The target is a CENP-V/GFA domain-containing protein from Betaproteobacteria.

Target sequence: MSHKFEGGCAHIRTHSDHAPIDNHICHGAATQRVTGQASAQVAYFNHDELVVENIDLVERQPFDSEDPSNPLVFATCRTCNAPIMIGDKLGRIRGVIPALMGYDASFPSATYHANRGPAASGTAPDDGLPVHAGLRPDFVWPPEM

Starting minibinder sequence: MSIYEKEMARYREKLEAVRKQKREALAKAPPSDKEEVRKIYQRKLDNAYINFELNVNNDALKERSQRRRRRKQ

Co-folded model of the target and the binder:
Amino acid sequence: MSHKFEGGCAHIRTHSDHAPIDNHICHGAATQRVTGQASAQVAYFNHDELVVENIDLVERQPFDSEDPSNPLVFATCRTCNAPIMIGDKLGRIRGVIPALMGYDASFPSATYHANRGPAASGTAPDDGLPVHAGLRPDFVWPPEM
Amino acid sequence: MSIYEKEMARYREKLEAVRKQKREALAKAPPSDKEEVRKIYQRKLDNAYINFELNVNNDALKERSQRRRRRKQ
């Protein structure tokens, strides 16, 4: 009946009974463009572990508008324009940006900072979490297509 | 083999078929037509992804419903 994590909008619901397989604060330019923020939490699930009810109601665009080879997809509700999920054309993951995608404070906290290279401007993170130029070194993408 | 794994296999087969058709069409197309051929096949690849996403969701919802019914019996 209840799910461990739930989000979405009034038209499109997302939910999972599983913990995310990766959970970071993303400092990358693509995330900055889609969120309008300097950084945002991004969590990945195995593709089959995030269910999207009414997925036929999403609009899709590249997650990184400046890199068409990036297989990640940004999905929004076609009715209310709410952000819904991050898709993956390679079928490896489904992702969420919890603060923007309707998840409450019970969603697990990020464990590291991703995509913050040595040339990054602004104040360095001071929350005690590790910082990496890409994803964490021990992250393994789930099998692709 | 789970229903999800079957949908992944179907999607992989569809992508391989579309990519093969794309290569054959590009090999036959005059240079002036190649960009239109790429656009046609990109639409086919995009549609395959959309259908994969729909099918995976439908199977996940069916699997949950079937488990609830078996537990009640």
């Amino acid at each position: 009946m209840s799910h461990k994590f739930e989000g979405g909008c009034a038209h499109i619901r997302t939910h999972s009974d599983h913990a995310p397989i990766d959970n970071h604060i993303c400092h990358g330019a693509a995330t900055q463009r889609v969120t309008g923020q300097a950084s945002a939490q991004v969590a990945y699930f195995n593709h089959d572990e995030l269910v999207v009810e009414n997925i036929d109601l999403v609009e899709r665009q590249p997650f990184d508008s400046e890199d068409p080879s990036n297989p990640l997809v940004f999905a929004t509700c076609r009715t209310c324009n709410a952000p819904i999920m991050i898709g993956d054309k390679l079928g490896r993951i489904r992702g969420v940006i919890p603060a923007l995608m309707g998840y409450d404070a019970s969603f697990p906290s990020a464990t590291y900072h991703a995509n913050r290279g040595p040339a990054a401007s602004g104040t360095a993170p001071d929350d005690g979490l590790p910082v990496h130029a890409g994803l964490r070194p021990d992250f393994v993408w789930p099998p692709e297509m | 083999m789970s229903i999800y794994e079957k949908e992944m296999a179907r999607y992989r087969e569809k992508l391989e078929a579309v990519r093969k058709q794309k290569r054959e069409a590009l090999a036959k197309a005059p240079p002036s037509d190649k960009e239109e051929v790429r656009k046609i096949y990109q639409r086919k690849l995009d549609n395959a992804y959309i259908n994969f996403e729909l099918n995976v969701n439908n199977d996940a919802l069916k699997e949950r419903s079937q488990r609830r019914r078996r537990r009640k019996q």

All structures and binding outcomes here are computed predictions, not measurements.

## Trial 1: Along the second helix

What happens with three replacements in the binder's second helix: Y to N at position 49, F to Y at 52 and R to L at 64?

Result: The set is predicted to be deleterious. Neither the start nor this variant has a reliable placement on the target, so contacts cannot explain why. The start remains the working design.

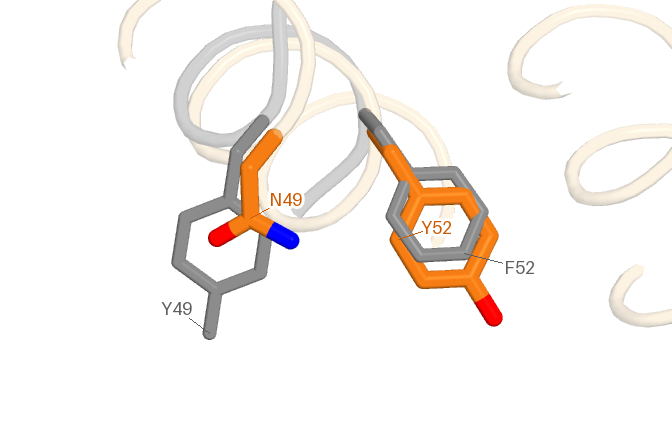
Y to N at position 49 and F to Y at 52, old binder overlaid on the new pose, with old side chains gray, new ones orange and no target residues (blue elsewhere) in range. Each close-up shows one of several predicted models, with close polar atoms joined by dashes; the text goes by what most predictions agree on, which may be fewer bonds.

## Trial 2: Both helices

What about M to L at position 8 and R to Y at 12 in the first helix, with R to K at 68 in the second?

Result: The prediction is deleterious. The binder's position stays uncertain, and the replacements are dropped.

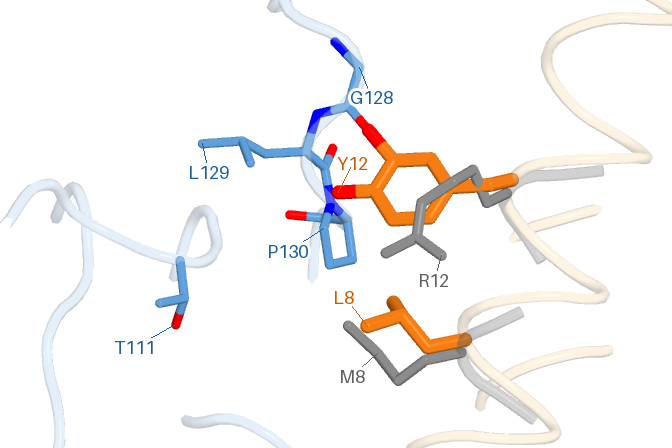
M to L at position 8 and R to Y at 12, old binder overlaid, near target T111, L129 and P130.

## Trial 3: Two new charges

How does the binder take Y to R at position 4, M to F at 8 and N to D at 57?

Result: Together they are predicted to be deleterious, with no dependable contacts to interpret. None is kept.

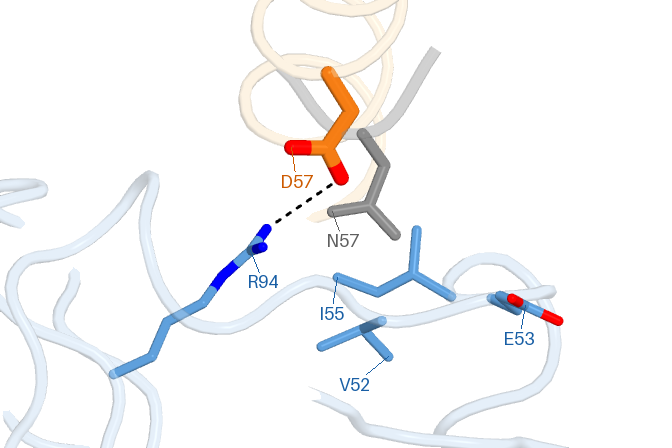
N to D at position 57, with target V52, E53, I55 and R94.

## Trial 4: Two new rings

Do M to Y at position 8 and E to H at 53 help?

Result: This pair is predicted to be deleterious and is discarded. The pose remains unresolved.

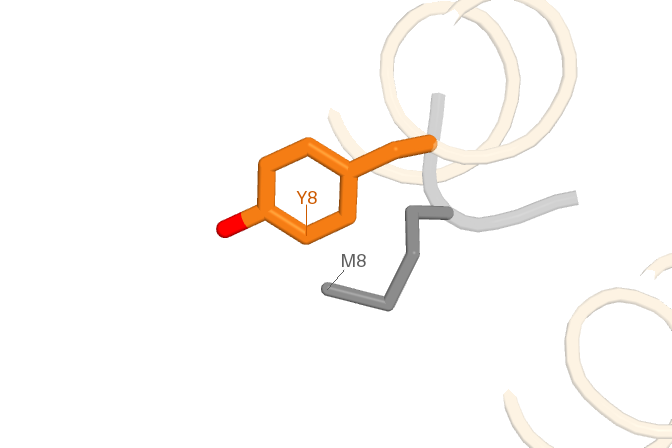
M to Y at position 8, old binder overlaid, with no target residue in range.

## Trial 5: Aromatic side chains

What follows from L to F at position 15 and R to Y at 64?

Result: A deleterious effect is predicted. The added aromatics bring no convincing pose, and the start stands.

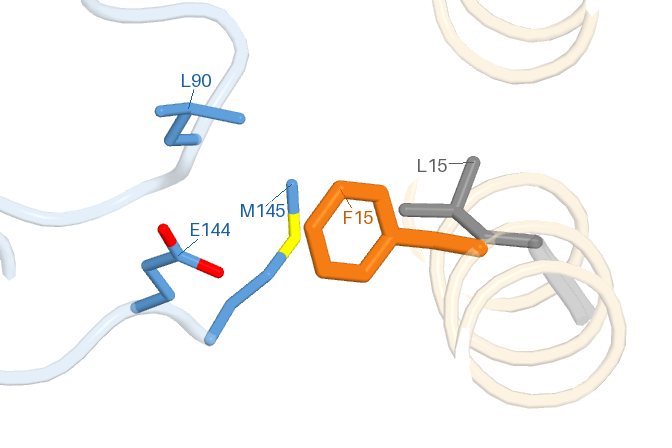
L to F at position 15, with target L90, E144 and M145.

## Trial 6: Smaller side chains

How about Y to F at position 49, E to T at 53 and L to V at 54?

Result: The trio is predicted to be deleterious and is set aside. Without a trustworthy interface, the cause is unclear.

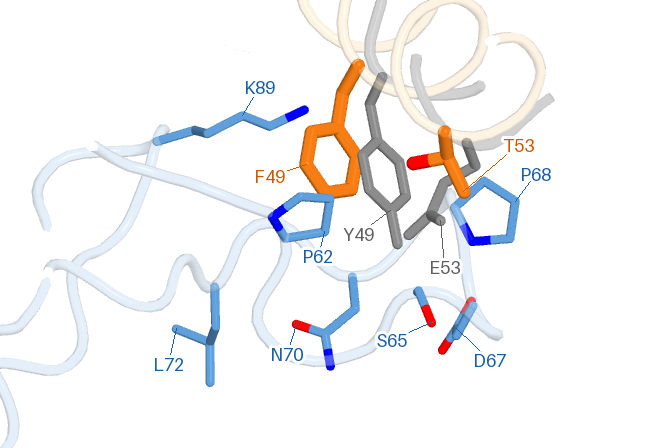
Y to F at position 49 and E to T at 53, old binder overlaid, near target P62, L72 and K89.

## Trial 7: A glycine in the helix

What do E to G at position 53, L to F at 54 and R to K at 64 do?

Result: They are predicted to be deleterious, and the start stays. Glycine tends to loosen helices, but the uncertain pose offers no evidence either way.

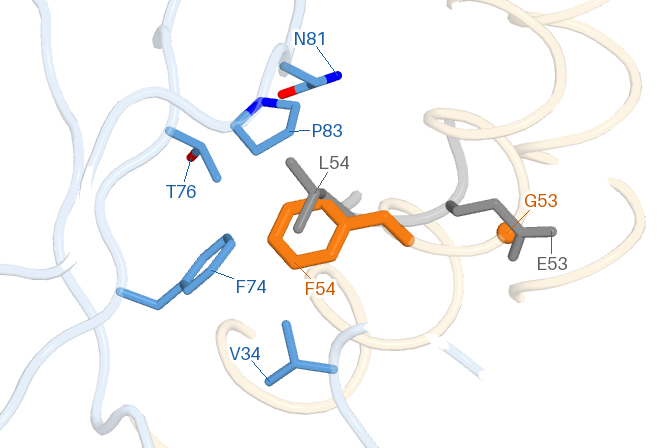
E to G at position 53 and L to F at 54, old binder overlaid, near target V34, F74 and P83.

## Trial 8: Late in the second helix

What comes of A to L at position 60 and R to A at 68?

Result: The pair is predicted to be beneficial and becomes the working design. A credible pose emerges, with binder L60 against target D48 and V51, while binder A68 makes no lasting contact. Leucine's longer nonpolar reach may anchor the helix, though removing the arginine could also matter.

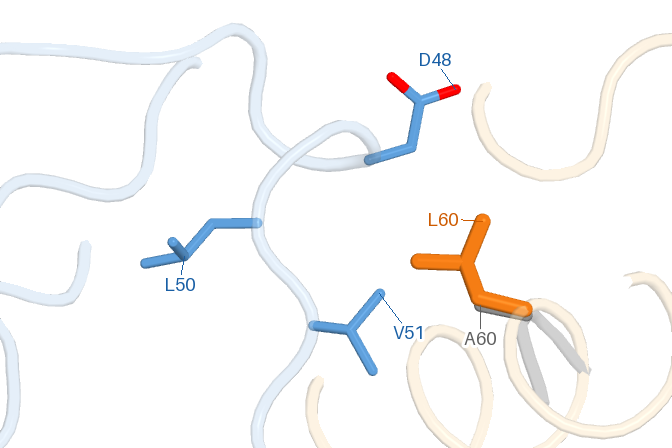
A to L at position 60, with target D48, L50 and V51.

## Trial 9: Hydroxyls and branching

How does the design respond to Y to F at position 4, Y to F at 49 and L to I at 61?

Result: The combination is predicted to be strongly beneficial, and all three carry forward. Binder F4 still rests on target H47 and D48, and binder F49 on target R60, V73, D88 and K89. Both lose the tyrosine's hydrogen bond, to the target backbone at G91 and D88 respectively. Binder I61 touches target V51, as leucine did.

The contacts do not explain the gain. Perhaps these sites favor plain rings, since burying a hydroxyl costs it its water. Yet F49 also appeared in the deleterious trial 6, so context matters.

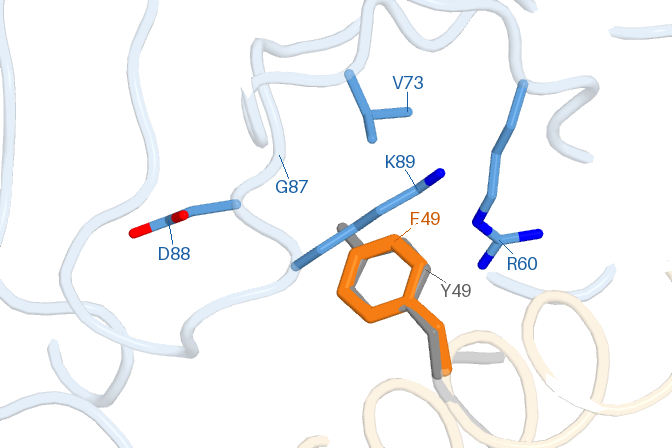
Y to F at position 49, with target R60, V73, D88 and K89.

## Trial 10: Charge and size

What changes with R to K at position 12, L to R at 54 and L to V at 60?

Result: The net effect is predicted to be neutral, so the working design stands. Binder K12 and V60 keep their predecessors' partners, and binder V56 now meets target D48. Binder position 54 goes from grazing target I55 to a salt bridge with target D56. Small gains and losses may cancel.

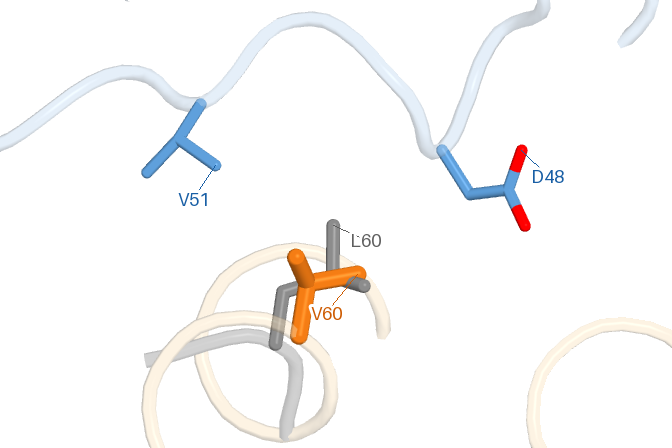
L to V at position 60, with target D48 and V51.

## Trial 11: Reshuffling bulk and charge

What if the binder takes R to L at position 12, F to K at 49 and I to W at 50?

Result: This is predicted to be strongly deleterious and is dropped. No reliable pose survives. Binder R12 lay against target M145, and binder I50 against target R60. Lysine at 49 puts a positive charge where the ring sat beside target R60 and K89, a plausible repulsion, though bulky tryptophan could also interfere.

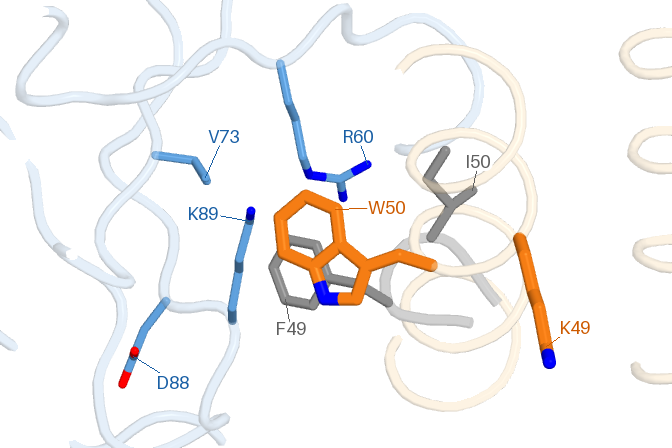
F to K at position 49 and I to W at 50, with target R60, V73, D88 and K89.

## Trial 12: Near the binder's ends

How do F to K at position 4, M to W at 8 and R to Y at 71 fare?

Result: The prediction is strongly deleterious, and none is retained. Binder K4 trades target D48 for M145, and binder W8 trades target G91 for L90. They form hydrogen bonds to the target backbone at G91 and M145 respectively, but binder Y11 and L15 lose their packing on target M145. Binder position 71 loses its faint touch on target M1. The first helix seems to shift, sacrificing nonpolar contact that the new bonds do not repay.

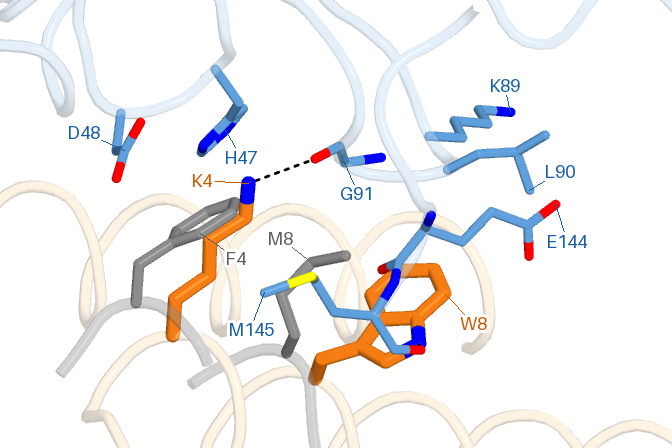
F to K at position 4 and M to W at 8, with target H47, L90, G91 and M145.

## Trial 13: A base and an acid

What is the effect of V to L at position 18, L to K at 54 and N to D at 57?

Result: These are predicted to be beneficial and join the working design. Binder K54 lies along target I55 and D56, forming a salt bridge with the latter. Binder D57 keeps its hydrogen bond to the backbone of target V52, leaves target I55, and turns a hydrogen bond with target R94 into a salt bridge. Binder position 18 has no steady contact before or after.

Matching charges is a likely explanation, although a similar bridge from position 54 gave no net gain in trial 10, and D57 did not rescue trial 3.

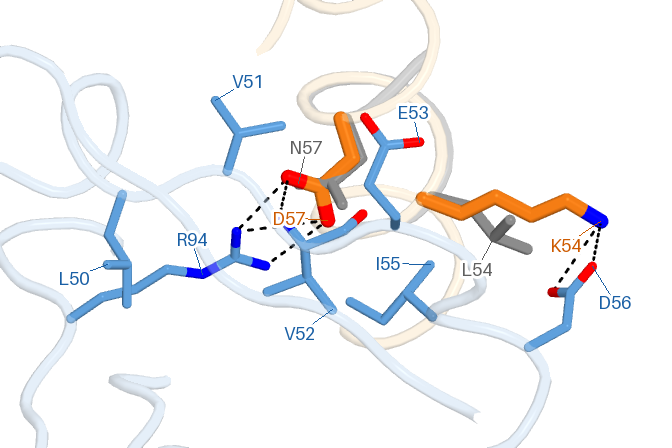
L to K at position 54 and N to D at 57, with target V52, I55, D56 and R94.

## Trial 14: Polar for aromatic

What happens with F to N at position 4 and F to E at 52?

Result: A strongly deleterious effect is predicted, and the pair is rejected. The pose becomes unreliable. Both rings leaned on target H47, with binder F4 also covering target D48 and binder F52 target G91. Smaller polar groups probably cannot cover that surface.

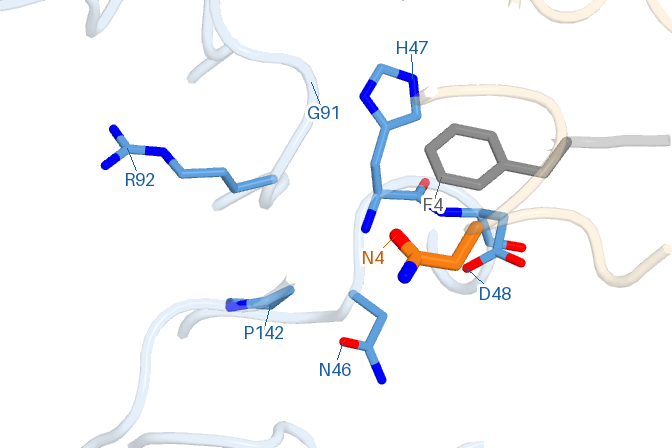
F to N at position 4, overlaid on the earlier pose, with target H47, D48 and G91.

## Trial 15: Proline and arginine

What about M to P at position 8 and F to R at 49?

Result: They are predicted to be strongly deleterious, leaving the working design unchanged. Again the binder has no dependable placement. Proline may kink the first helix where methionine touched target G91, E144 and M145, while arginine may repel target R60 and K89.

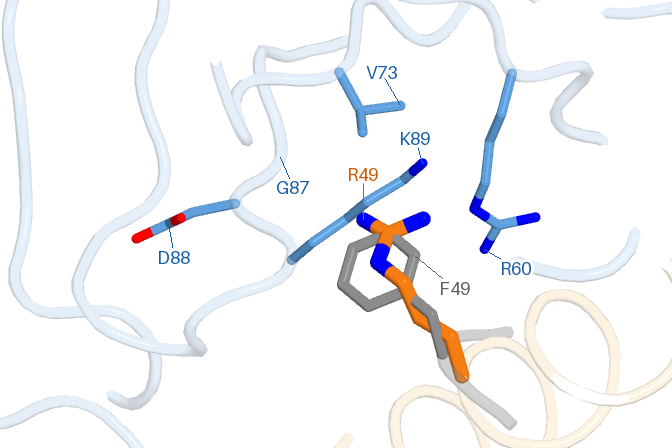
F to R at position 49, overlaid on the earlier pose, with target R60, V73, D88 and K89.

## Trial 16: Polar for nonpolar

How do L to Q at position 15 and F to E at 52 play out?

Result: The pair is predicted to be strongly deleterious and is not kept. Binder Q15 only brushes target M145, which leucine packed against. Binder E52 leaves target H47 and G91 for M145. Binder F4 and M8 also lose contacts, while binder D46 and F49 gain some. The interface appears to slip without its nonpolar supports.

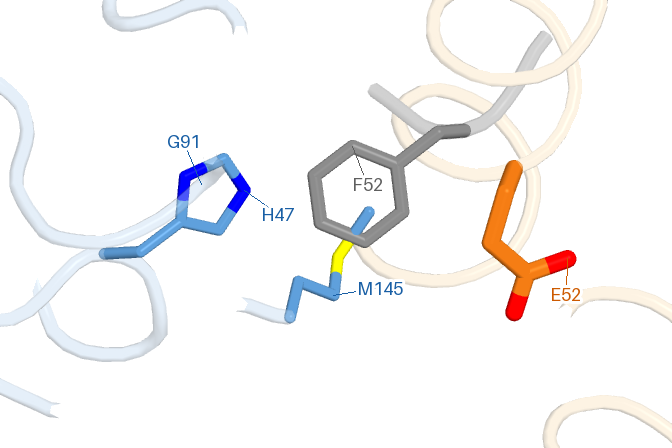
F to E at position 52, with target H47, G91 and M145.

## What this target wants

The best design combines the replacements from trials 8, 9 and 13. It is predicted to be far better than the start, with a confident interface.

Final sequence: MSIFEKEMARYREKLEALRKQKREALAKAPPSDKEEVRKIYQRKLDNAFINFEKNVDNDLIKERSQRARRRKQ

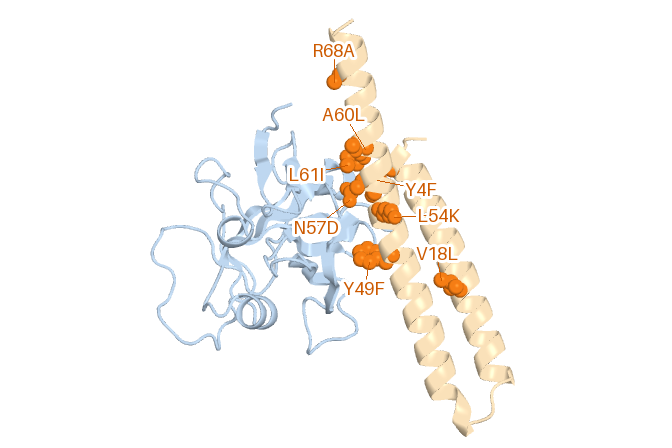
The final complex, target pale blue and binder pale orange, with side chains that differ from the start as orange spheres.

The predictions favor phenylalanine at binder positions 4 and 52, against target H47, and at 49, among target R60, V73, D88 and K89. Binder M8, Y11, R12 and L15 gather around target M145, while aliphatic side chains at binder positions 60 and 61 cover target V51.

Complementary charges complete the modelled interface: binder D46 pairs with target K89, binder E53 with target R60 and R94, binder K54 with target D56, and binder D57 with target R94.

Every replacement was tested alongside others, so individual effects remain inferences. Still, the predictions favor avoiding positive charge at binder position 49, strongly polar side chains at 4, 15 and 52, and proline or extra bulk at 8.